Variants of a minibinder against 6-carboxy-5,6,7,8-tetrahydropterin synthase

Target, the synthase from Alphaproteobacteria: MSNLRLEISKDFAFDAAHYFEHKEKDHPFSRLHGHSFQGTVTLSGSPAEDSGMVKDFWEIDSEIKALRDRLDHRLLNEVEGLEHPSLEAVALWVFERLDAVLPGLVSVEIRRPSCGEKAVIRRG

Starting minibinder, 87 residues: GREERFEKRKEIVKKYLEEYGLNRNLDEYIEGNREFLFTDPKFAILLLIRGLVKLKNIYDGEDIEISEEESEEIADEIIKEIEKEEQ

Here is the predicted structure of the unmutated complex.
Amino acid sequence: MSNLRLEISKDFAFDAAHYFEHKEKDHPFSRLHGHSFQGTVTLSGSPAEDSGMVKDFWEIDSEIKALRDRLDHRLLNEVEGLEHPSLEAVALWVFERLDAVLPGLVSVEIRRPSCGEKAVIRRG
Amino acid sequence: GREERFEKRKEIVKKYLEEYGLNRNLDEYIEGNREFLFTDPKFAILLLIRGLVKLKNIYDGEDIEISEEESEEIADEIIKEIEKEEQ
Repeated sequence: MSNLRLEISKDFAFDAAHYFEHKEKDHPFSRLHGHSFQGTVTLSGSPAEDSGMVKDFWEIDSEIKALRDRLDHRLLNEVEGLEHPSLEAVALWVFERLDAVLPGLVSVEIRRPSCGEKAVIRRG
Repeated sequence: GREERFEKRKEIVKKYLEEYGLNRNLDEYIEGNREFLFTDPKFAILLLIRGLVKLKNIYDGEDIEISEEESEEIADEIIKEIEKEEQ
């Protein structure tokens, strides 16, 4: 029992578009493209004696929903802090904001399933 | 088929967006949002407007401003025409 780690996770999803700026003045190659994104938030901790929960999933979901609503149906380049919205940048953006409100946060994973791509940011 | 429906939707989107000067790489950008143009066309159109305004201003030195309300109106007109054409 003492050598076990307990993690819980919650998935979420949003649809958004992004583009990337190029340095070339007269031949900017930008890919204005929409994607369906998926994410997974993982916390660790010990279950509370009275509830048996590491964290109430409703509380986790509430915090995720608040951030998701800032990304969903948006042009990510217009979201503060995502002016260069790589998959890594989105993962970091989510992690930093959830870390402020979800004690025990271990990782955030962001995926683009249509491209088979993901970025994971983990606490070291 | 589905390709013919896509080309018709693309044609309608182009007609409206070109009237606002949103013409930079328009064919390519519509293609980049092909899936949403079927599954959530209002979303696709709104994002095309927002993205093209940004790109036109950045790369063509324009000062285009289209409000969220105006973007909604443009998108609704495009959808209305798409629905009319598809009956």

The site on the target is built around two strand segments, Asp15 to Ala17 and His33 to Ser36. Loops add Tyr19, Glu21, His22, Arg31, Leu32 and His73 to Leu75, and a helix adds Glu78. The binder meets this surface mainly with its second and third helices. Helix 2 lies along target Leu32 to His35, while helix 3 runs from target Asp15 and His73 toward Tyr19 and Glu21.

All structures and binding effects here are computed, not measured. Every change is to the binder, and each trial is made on and compared with the working design, the best variant up to that point.

Trial 1 makes the change Asn33Phe in helix 2, where the asparagine hydrogen-bonds to the backbone of target Gly34. Predicted binding is much stronger. The new ring rests against target Ala17, Leu32, His33 and Gly34, and covering this largely nonpolar patch is probably worth more than the old hydrogen bond. Elsewhere, binder Arg50 settles against target Leu75 and Glu78, the backbone hydrogen bond of binder Gly32 shifts from target His33 to Gly34, and binder Asp40 comes near the like charge of target Asp15. Phe33 enters the working design.

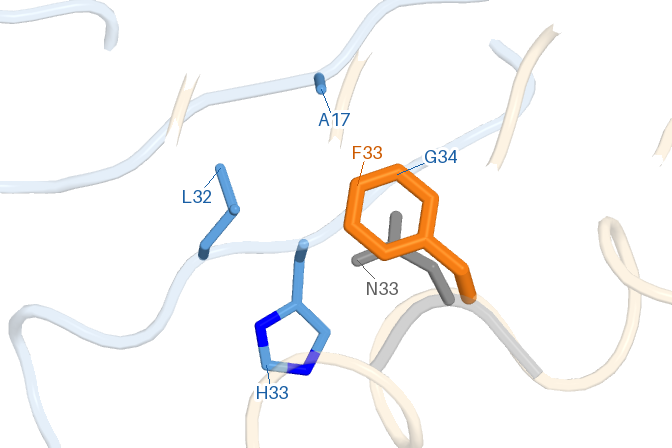
Asn33Phe is shown with the old side chain in gray, the new one in orange, and target Ala17, Leu32, His33 and Gly34 in blue. In every panel, a dashed line is a polar contact in that particular model; the text goes by what most predictions agree on, which may be fewer bonds.

Trial 2 combines Gly32Ile, Phe43Glu and Ile58Ala. Gly32 makes a backbone-to-backbone hydrogen bond with target Gly34. In helix 3, Phe43 lies on target Asp15, Ala16 and His73, and Ile58 touches target Glu21. The calculation strongly disfavors the set and gives no reliable bound structure. A branched side chain may not fit where the backbones meet, and glutamate would put a negative charge beside target Asp15, but the effects cannot be separated.

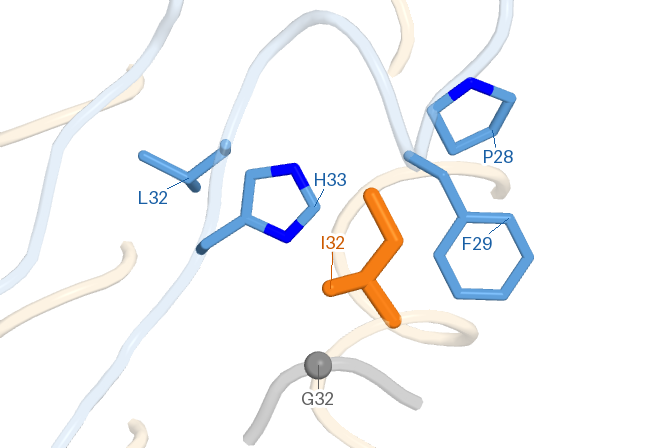
Gly32Ile is shown with target Pro28, Phe29, Leu32 and His33.

Trial 3 brings together Asn25Ile, Gly32Lys and Lys54Arg. Asn25 is a loop residue with no lasting target contact, Gly32 bonds to the target backbone, and Lys54 in helix 3 lies against target Tyr19 and forms a salt bridge with target Glu78. The variant comes out far behind in the prediction, and its placement is uncertain. Since arginine preserves the charge at 54, crowding by lysine at 32 is the likeliest suspect, though it is not tested alone.

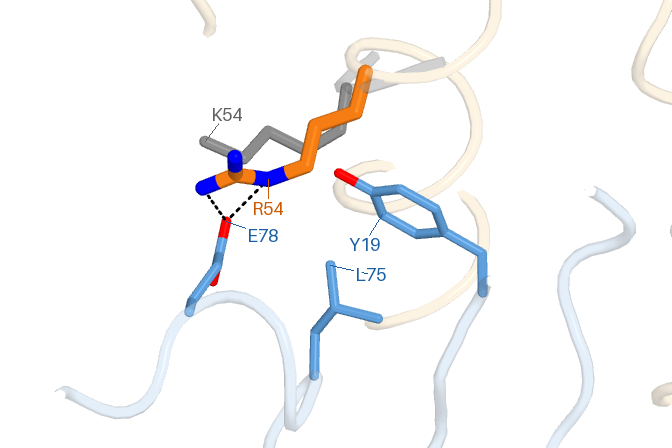
Lys54Arg appears beside target Tyr19, Leu75 and Glu78.

Trial 4 tests Phe43Trp, replacing the ring that covers target Asp15, Ala16 and His73. Predicted binding is weaker. Tryptophan keeps those neighbors and adds a hydrogen bond to the backbone of target His73. Binder Tyr59 also reaches target Glu21, and binder Asp40 is no longer close to target Asp15. These contacts do not explain the loss; perhaps the larger ring fits less comfortably.

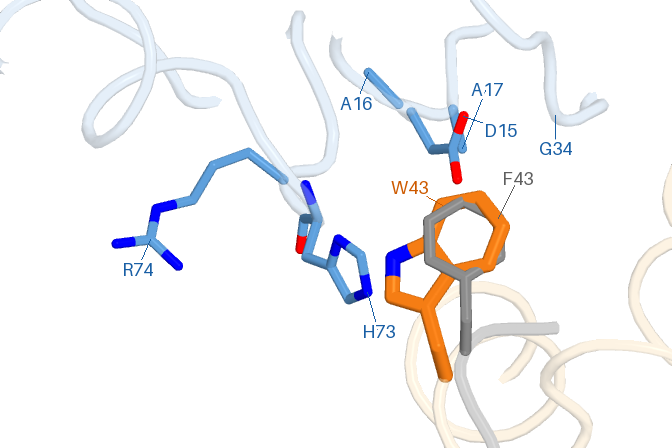
Phe43Trp is drawn among target Asp15, Ala16, Ala17, Gly34, His73 and Arg74.

Trial 5 is Tyr29Met, at a helix 2 position that leans on target Arg31 and Leu32. The change is predicted to be tolerated, with essentially no gain or loss. Methionine holds on to target Leu32 but not Arg31, and binder Tyr59 picks up target Glu21. A flexible nonpolar chain seems able to stand in for the ring here. The working design keeps Tyr29.

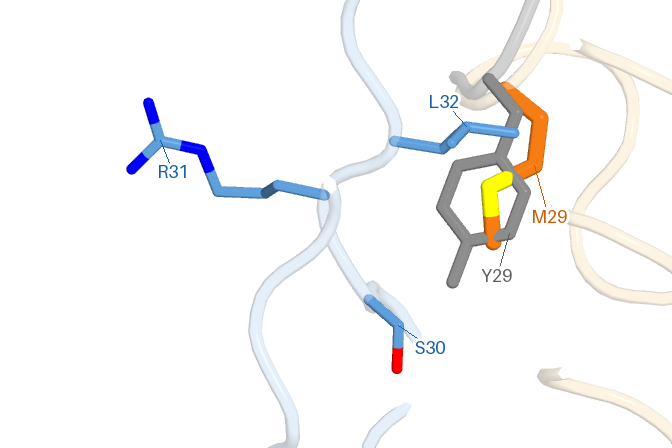
Tyr29Met is shown next to target Ser30, Arg31 and Leu32.

Trial 6 pairs Gly32Asp with Phe36Val, both in helix 2. Gly32 bonds to the backbone of target Gly34, and Phe36 spreads over target Asp15, Gly34 and His35. The pair is predicted to impair binding severely, leaving no trustworthy model of the complex. Aspartate may force a charge into a tight space, while valine may be too short to cover the strands. Either could account for the result.

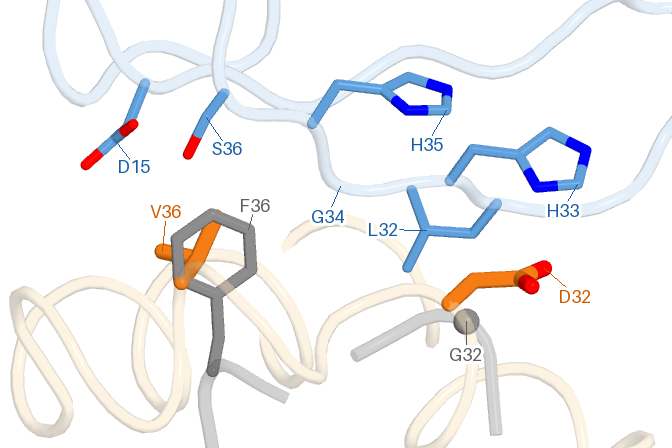
Gly32Asp and Phe36Val are shown with target Asp15 and Leu32 through Ser36.

Trial 7 makes Arg24Glu, Phe43Gly and Leu52Phe. The loop residue Arg24 forms a salt bridge with target Asp26 and a hydrogen bond to the backbone of target Lys25. Phe43 covers target Asp15, Ala16 and His73, and Leu52 in helix 3 only grazes target Leu32. Predicted binding is far weaker, and the binder cannot be placed with confidence. Removing the whole side chain at 43 plausibly leaves a gap in the interface, and glycine also tends to loosen a helix, although the other changes may contribute.

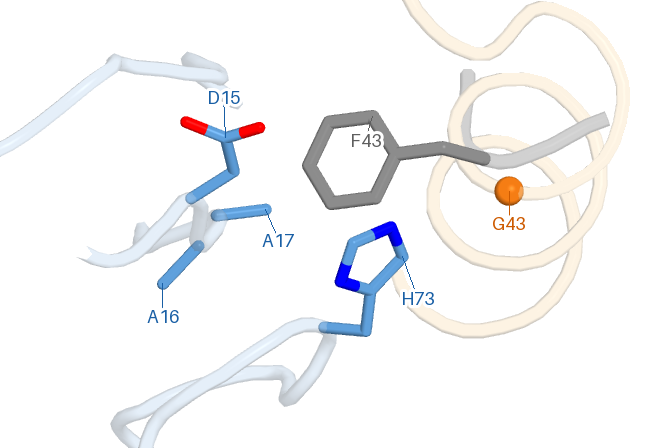
Phe43Gly appears with target Asp15, Ala16, Ala17 and His73.

Trial 8 is Phe33Ser, at the ring that sits on target Ala17, Leu32, His33 and Gly34. This is predicted to be highly damaging, and no dependable bound arrangement emerges. Serine is small and polar, like the starting asparagine, and both fall far short of phenylalanine. This suggests that the patch calls for a large nonpolar surface.

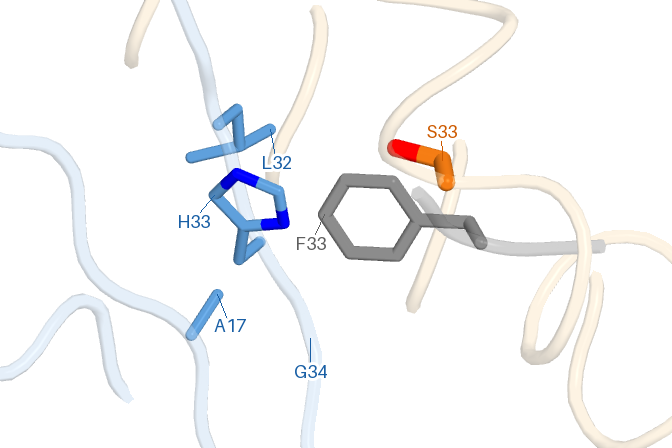
Phe33Ser is drawn with target Ala17, Leu32, His33 and Gly34.

Trial 9 takes Arg24Glu alone, reversing the charge of the residue that engages target Asp26 and the backbone of target Lys25. It comes out about level in the prediction. Glutamate forms a salt bridge with target Lys25, so this target loop apparently offers a partner for either charge. That points to Phe43Gly or Leu52Phe as the source of the loss in trial 7. Arg24 stays in the working design.

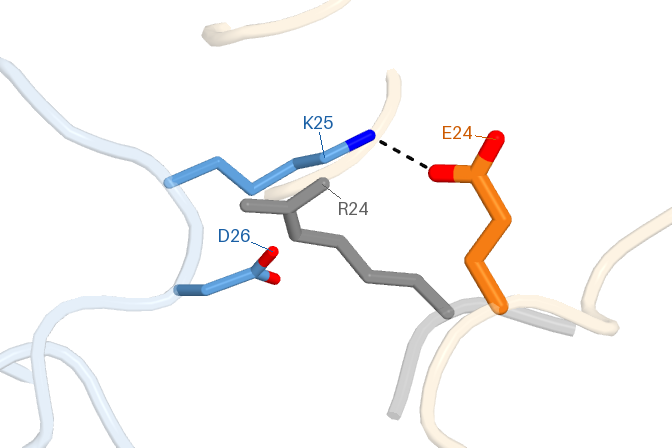
Arg24Glu is shown beside target Lys25 and Asp26.

Trial 10 makes Leu47Gln and Gly51Phe in helix 3. Leu47 nestles against target Ala17, Arg74 and Leu75, while Gly51 has only marginal contact with target Leu32 and Leu75. The pair is disfavored by the calculation. Gln47 still touches target Ala17 and hydrogen-bonds to the backbone of target His73 and Leu75, and Phe51 reaches target Tyr19 and Leu32. Binder Lys54 gains a hydrogen bond to target Tyr19, but it and binder Arg50 lose their close packing against target Glu78, and Arg50 also leaves target Leu75. The cost of burying a polar amide, or displacement of neighbors by the new ring, may outweigh the added contacts.

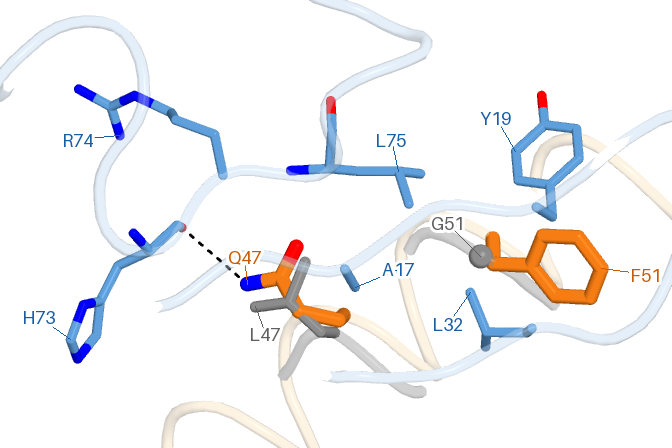
Leu47Gln and Gly51Phe are drawn among target Ala17, Tyr19, Leu32, His73, Arg74 and Leu75.

Trial 11 tests Phe36Val by itself, at the ring lying over target Asp15, Gly34 and His35. Predicted binding is much weaker, with no well-defined complex. This change is therefore enough for a loss like that of trial 6, without Gly32Asp. A short, branched side chain probably cannot replace a broad, flat face against the target strands.

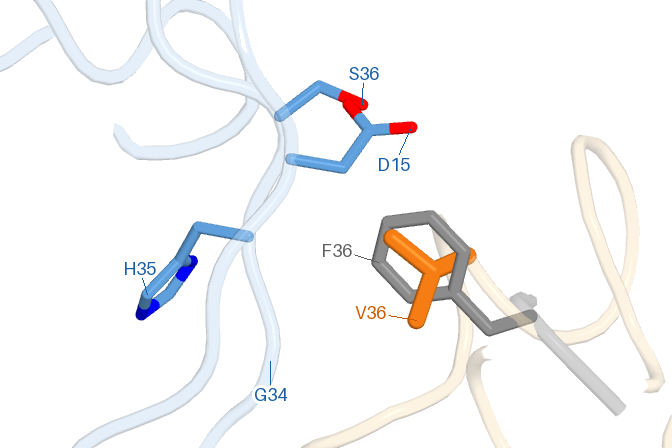
Phe36Val appears next to target Asp15, Gly34, His35 and Ser36.

Trial 12 combines Leu48Phe and Arg50Tyr in helix 3. Leu48 just brushes target Leu32, and Arg50 lies along target Leu75 and Glu78, forming a salt bridge with the latter. The variant falls far behind in the prediction. Phe48 finds no consistent partner, and Tyr50 touches the same residues as arginine but without the salt bridge. Packing is also lost between binder Leu47 and target Leu75, and between binder Lys54 and target Tyr19 and Glu78. The missing charge pair is a likely cause, though either ring could be unseating the helix.

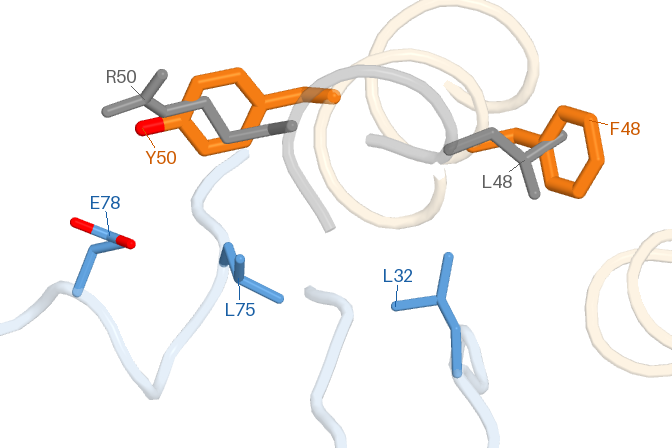
Arg50Tyr and Leu48Phe are shown with target Leu32, Leu75 and Glu78.

Trial 13 pairs Arg24Leu with Leu47Met. Arg24 engages target Lys25 and Asp26, and Leu47 contacts target Ala17, Arg74 and Leu75. Together they are predicted to improve binding. Met47 keeps the neighbors of leucine and extends to target His73. Leu24 gives up the polar contacts and rests on target Lys25, whose backbone now hydrogen-bonds to binder Asn25. Binder Arg50 loses packing against target Leu75 and Glu78 but retains its salt bridge. The longer, flexible methionine may fill its hollow better while staying nonpolar, although the gain cannot be assigned to either change. Both are carried forward.

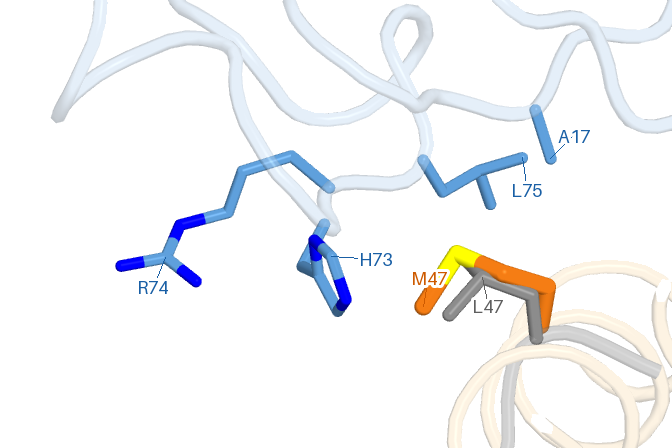
Leu47Met is drawn beside target Ala17, His73, Arg74 and Leu75.

Trial 14 makes Tyr29Gln, Phe36Leu and Tyr59Asn. Tyr29 touches target Arg31 and Leu32, and Phe36 covers target Asp15, Gly34 and His35. Tyr59 in helix 3 lies against target His22 and Lys25, hydrogen-bonding to the His22 backbone. The calculation disfavors this set. Gln29 keeps its neighbors and adds hydrogen bonds to the backbone of target Ser30 and Leu32, but Leu36 no longer reaches target Asp15, and Asn59 has no stable contact. Among other shifts, binder Glu35 bonds to target Ser114, the binder loop releases target Lys25, and binder Met47 loses target Arg74. New polar contacts apparently fail to make up for the lost aromatic surface.

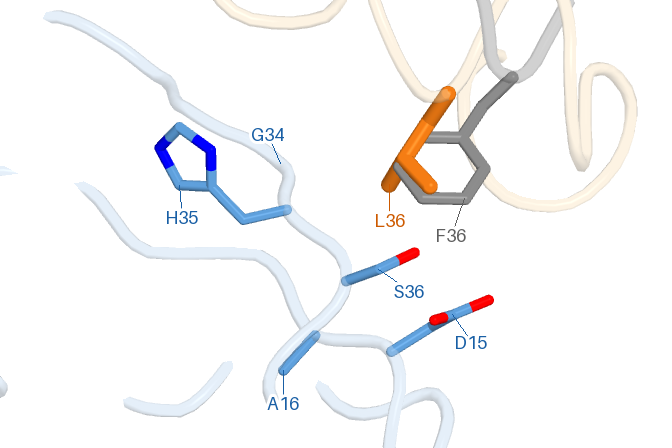
Phe36Leu is shown with target Asp15, Ala16, Gly34, His35 and Ser36.

Trial 15 makes Lys54Ile, Ile58Lys and Asp60Glu in helix 3. Lys54 lies on target Tyr19 and pairs with target Glu78, Ile58 touches target Glu21, and Asp60 forms a salt bridge with target Lys25. The combination is predicted to be advantageous. Ile54 packs against target Tyr19 and Glu78 without a salt bridge, while Lys58 gains one with target Glu21. Glu60 has no steady partner, binder Leu24 and Asn25 let go of target Lys25, and binder Arg50 regains its packing against target Glu78. A nonpolar group by the tyrosine and a positive charge by the glutamate are plausible benefits, though neither is isolated. All three changes join the working design.

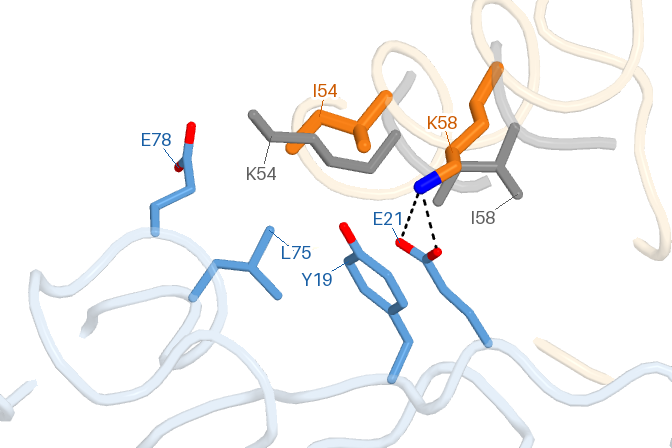
Lys54Ile and Ile58Lys appear with target Tyr19, Glu21, Leu75 and Glu78.

Trial 16 combines Phe36Arg and Arg50Asn. Phe36 rests on target Asp15, Gly34 and His35, and Arg50 pairs with target Glu78. Predicted binding is far weaker. Arg36 forms a salt bridge with target Asp15 and a hydrogen bond to target Ser36, but the packing of the ring is gone. Asn50 makes only a hydrogen bond to target Glu78. Both new residues find partners, yet these probably do not repay what is removed.

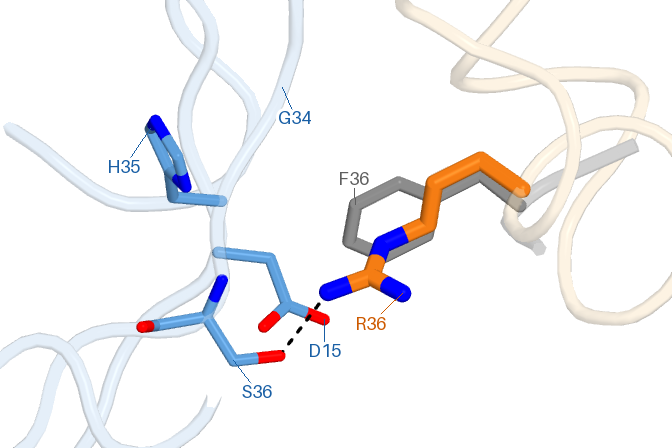
Phe36Arg is drawn next to target Asp15, Gly34, His35 and Ser36.

Trial 17 brings together Gly32Glu, Phe43Ile and Lys58Asn. Gly32 bonds to target Gly34, Phe43 covers target Asp15, Ala16 and His73, and Lys58 pairs with target Glu21. The set is predicted to be very damaging, and the modelled complex is too uncertain to read. Crowding at 32, a poorer shape at 43 and the loss of charge at 58 could all play a part.

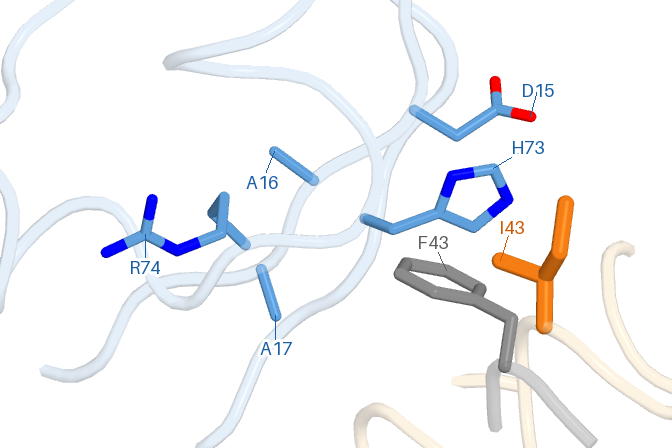
Phe43Ile is shown among target Asp15, Ala16, Ala17, His73 and Arg74.

Trial 18 makes Phe36Leu, Phe43Tyr and Arg50Gln, replacing the two rings that meet at target Asp15 and the arginine paired with target Glu78. It comes out far behind in the prediction. Leu36 and Tyr43 keep the neighbors of the phenylalanines, and Tyr43 adds hydrogen bonds to the backbone of target Ala17 and Arg74. Gln50 touches target Leu75 instead of Glu78, and binder Lys58 loses its packing against target Glu21. The lost salt bridge at 50 is a possible cause shared with trials 12 and 16, although a smaller side chain at 36 or a buried hydroxyl at 43 may also carry a cost.

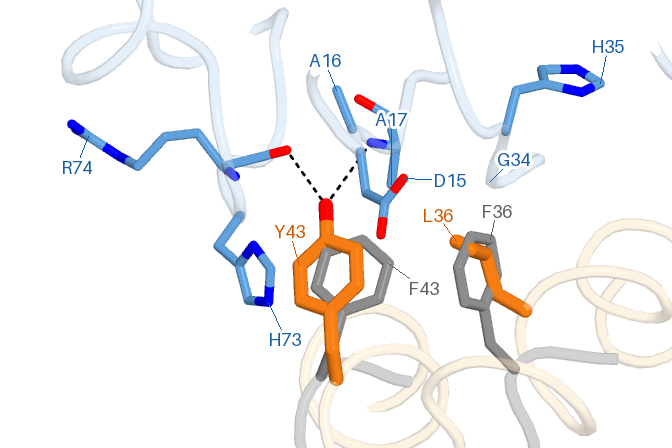
Phe43Tyr and Phe36Leu are drawn with target Asp15, Ala16, Ala17, Gly34, His35, His73 and Arg74.

The best design overall is that of trial 15, which carries Arg24Leu, Asn33Phe, Leu47Met, Lys54Ile, Ile58Lys and Asp60Glu. Its predicted binding is much stronger than that of the start, and its interface is modelled with confidence.

Final sequence: GREERFEKRKEIVKKYLEEYGLNLNLDEYIEGFREFLFTDPKFAILMLIRGLVILKNKYEGEDIEISEEESEEIADEIIKEIEKEEQ

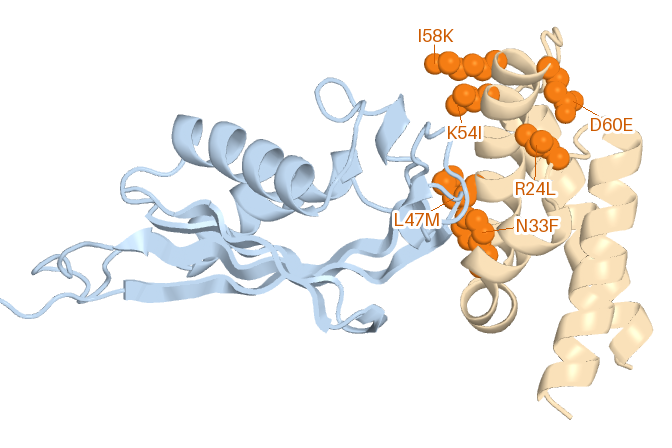
The whole final complex is shown with the target in pale blue, the binder in pale orange, and side chains that differ from the start as orange spheres.

Against this target, the predictions favor a core of phenylalanines at binder positions 33, 36 and 43, covering the target strands around Ala16, Ala17 and Gly34. Single changes support each one: asparagine or serine at 33 and valine at 36 fall far behind, and even tryptophan at 43 is disfavored. Glycine appears preferred at binder position 32, where the backbones meet, and arginine at 50, opposite target Glu78. Every replacement of either fares much worse, though always alongside other changes.

Around that core, the favored combinations place methionine at binder position 47 against target Ala17 and His73 to Leu75, isoleucine at 54 against target Tyr19, and lysine at 58 beside target Glu21. Binder positions 24 and 29 allow more freedom, tolerating glutamate and methionine respectively. The predictions argue against shrinking or enlarging the core rings, adding a side chain at 32, removing the charge at 50, or trading nonpolar coverage for extra hydrogen bonds.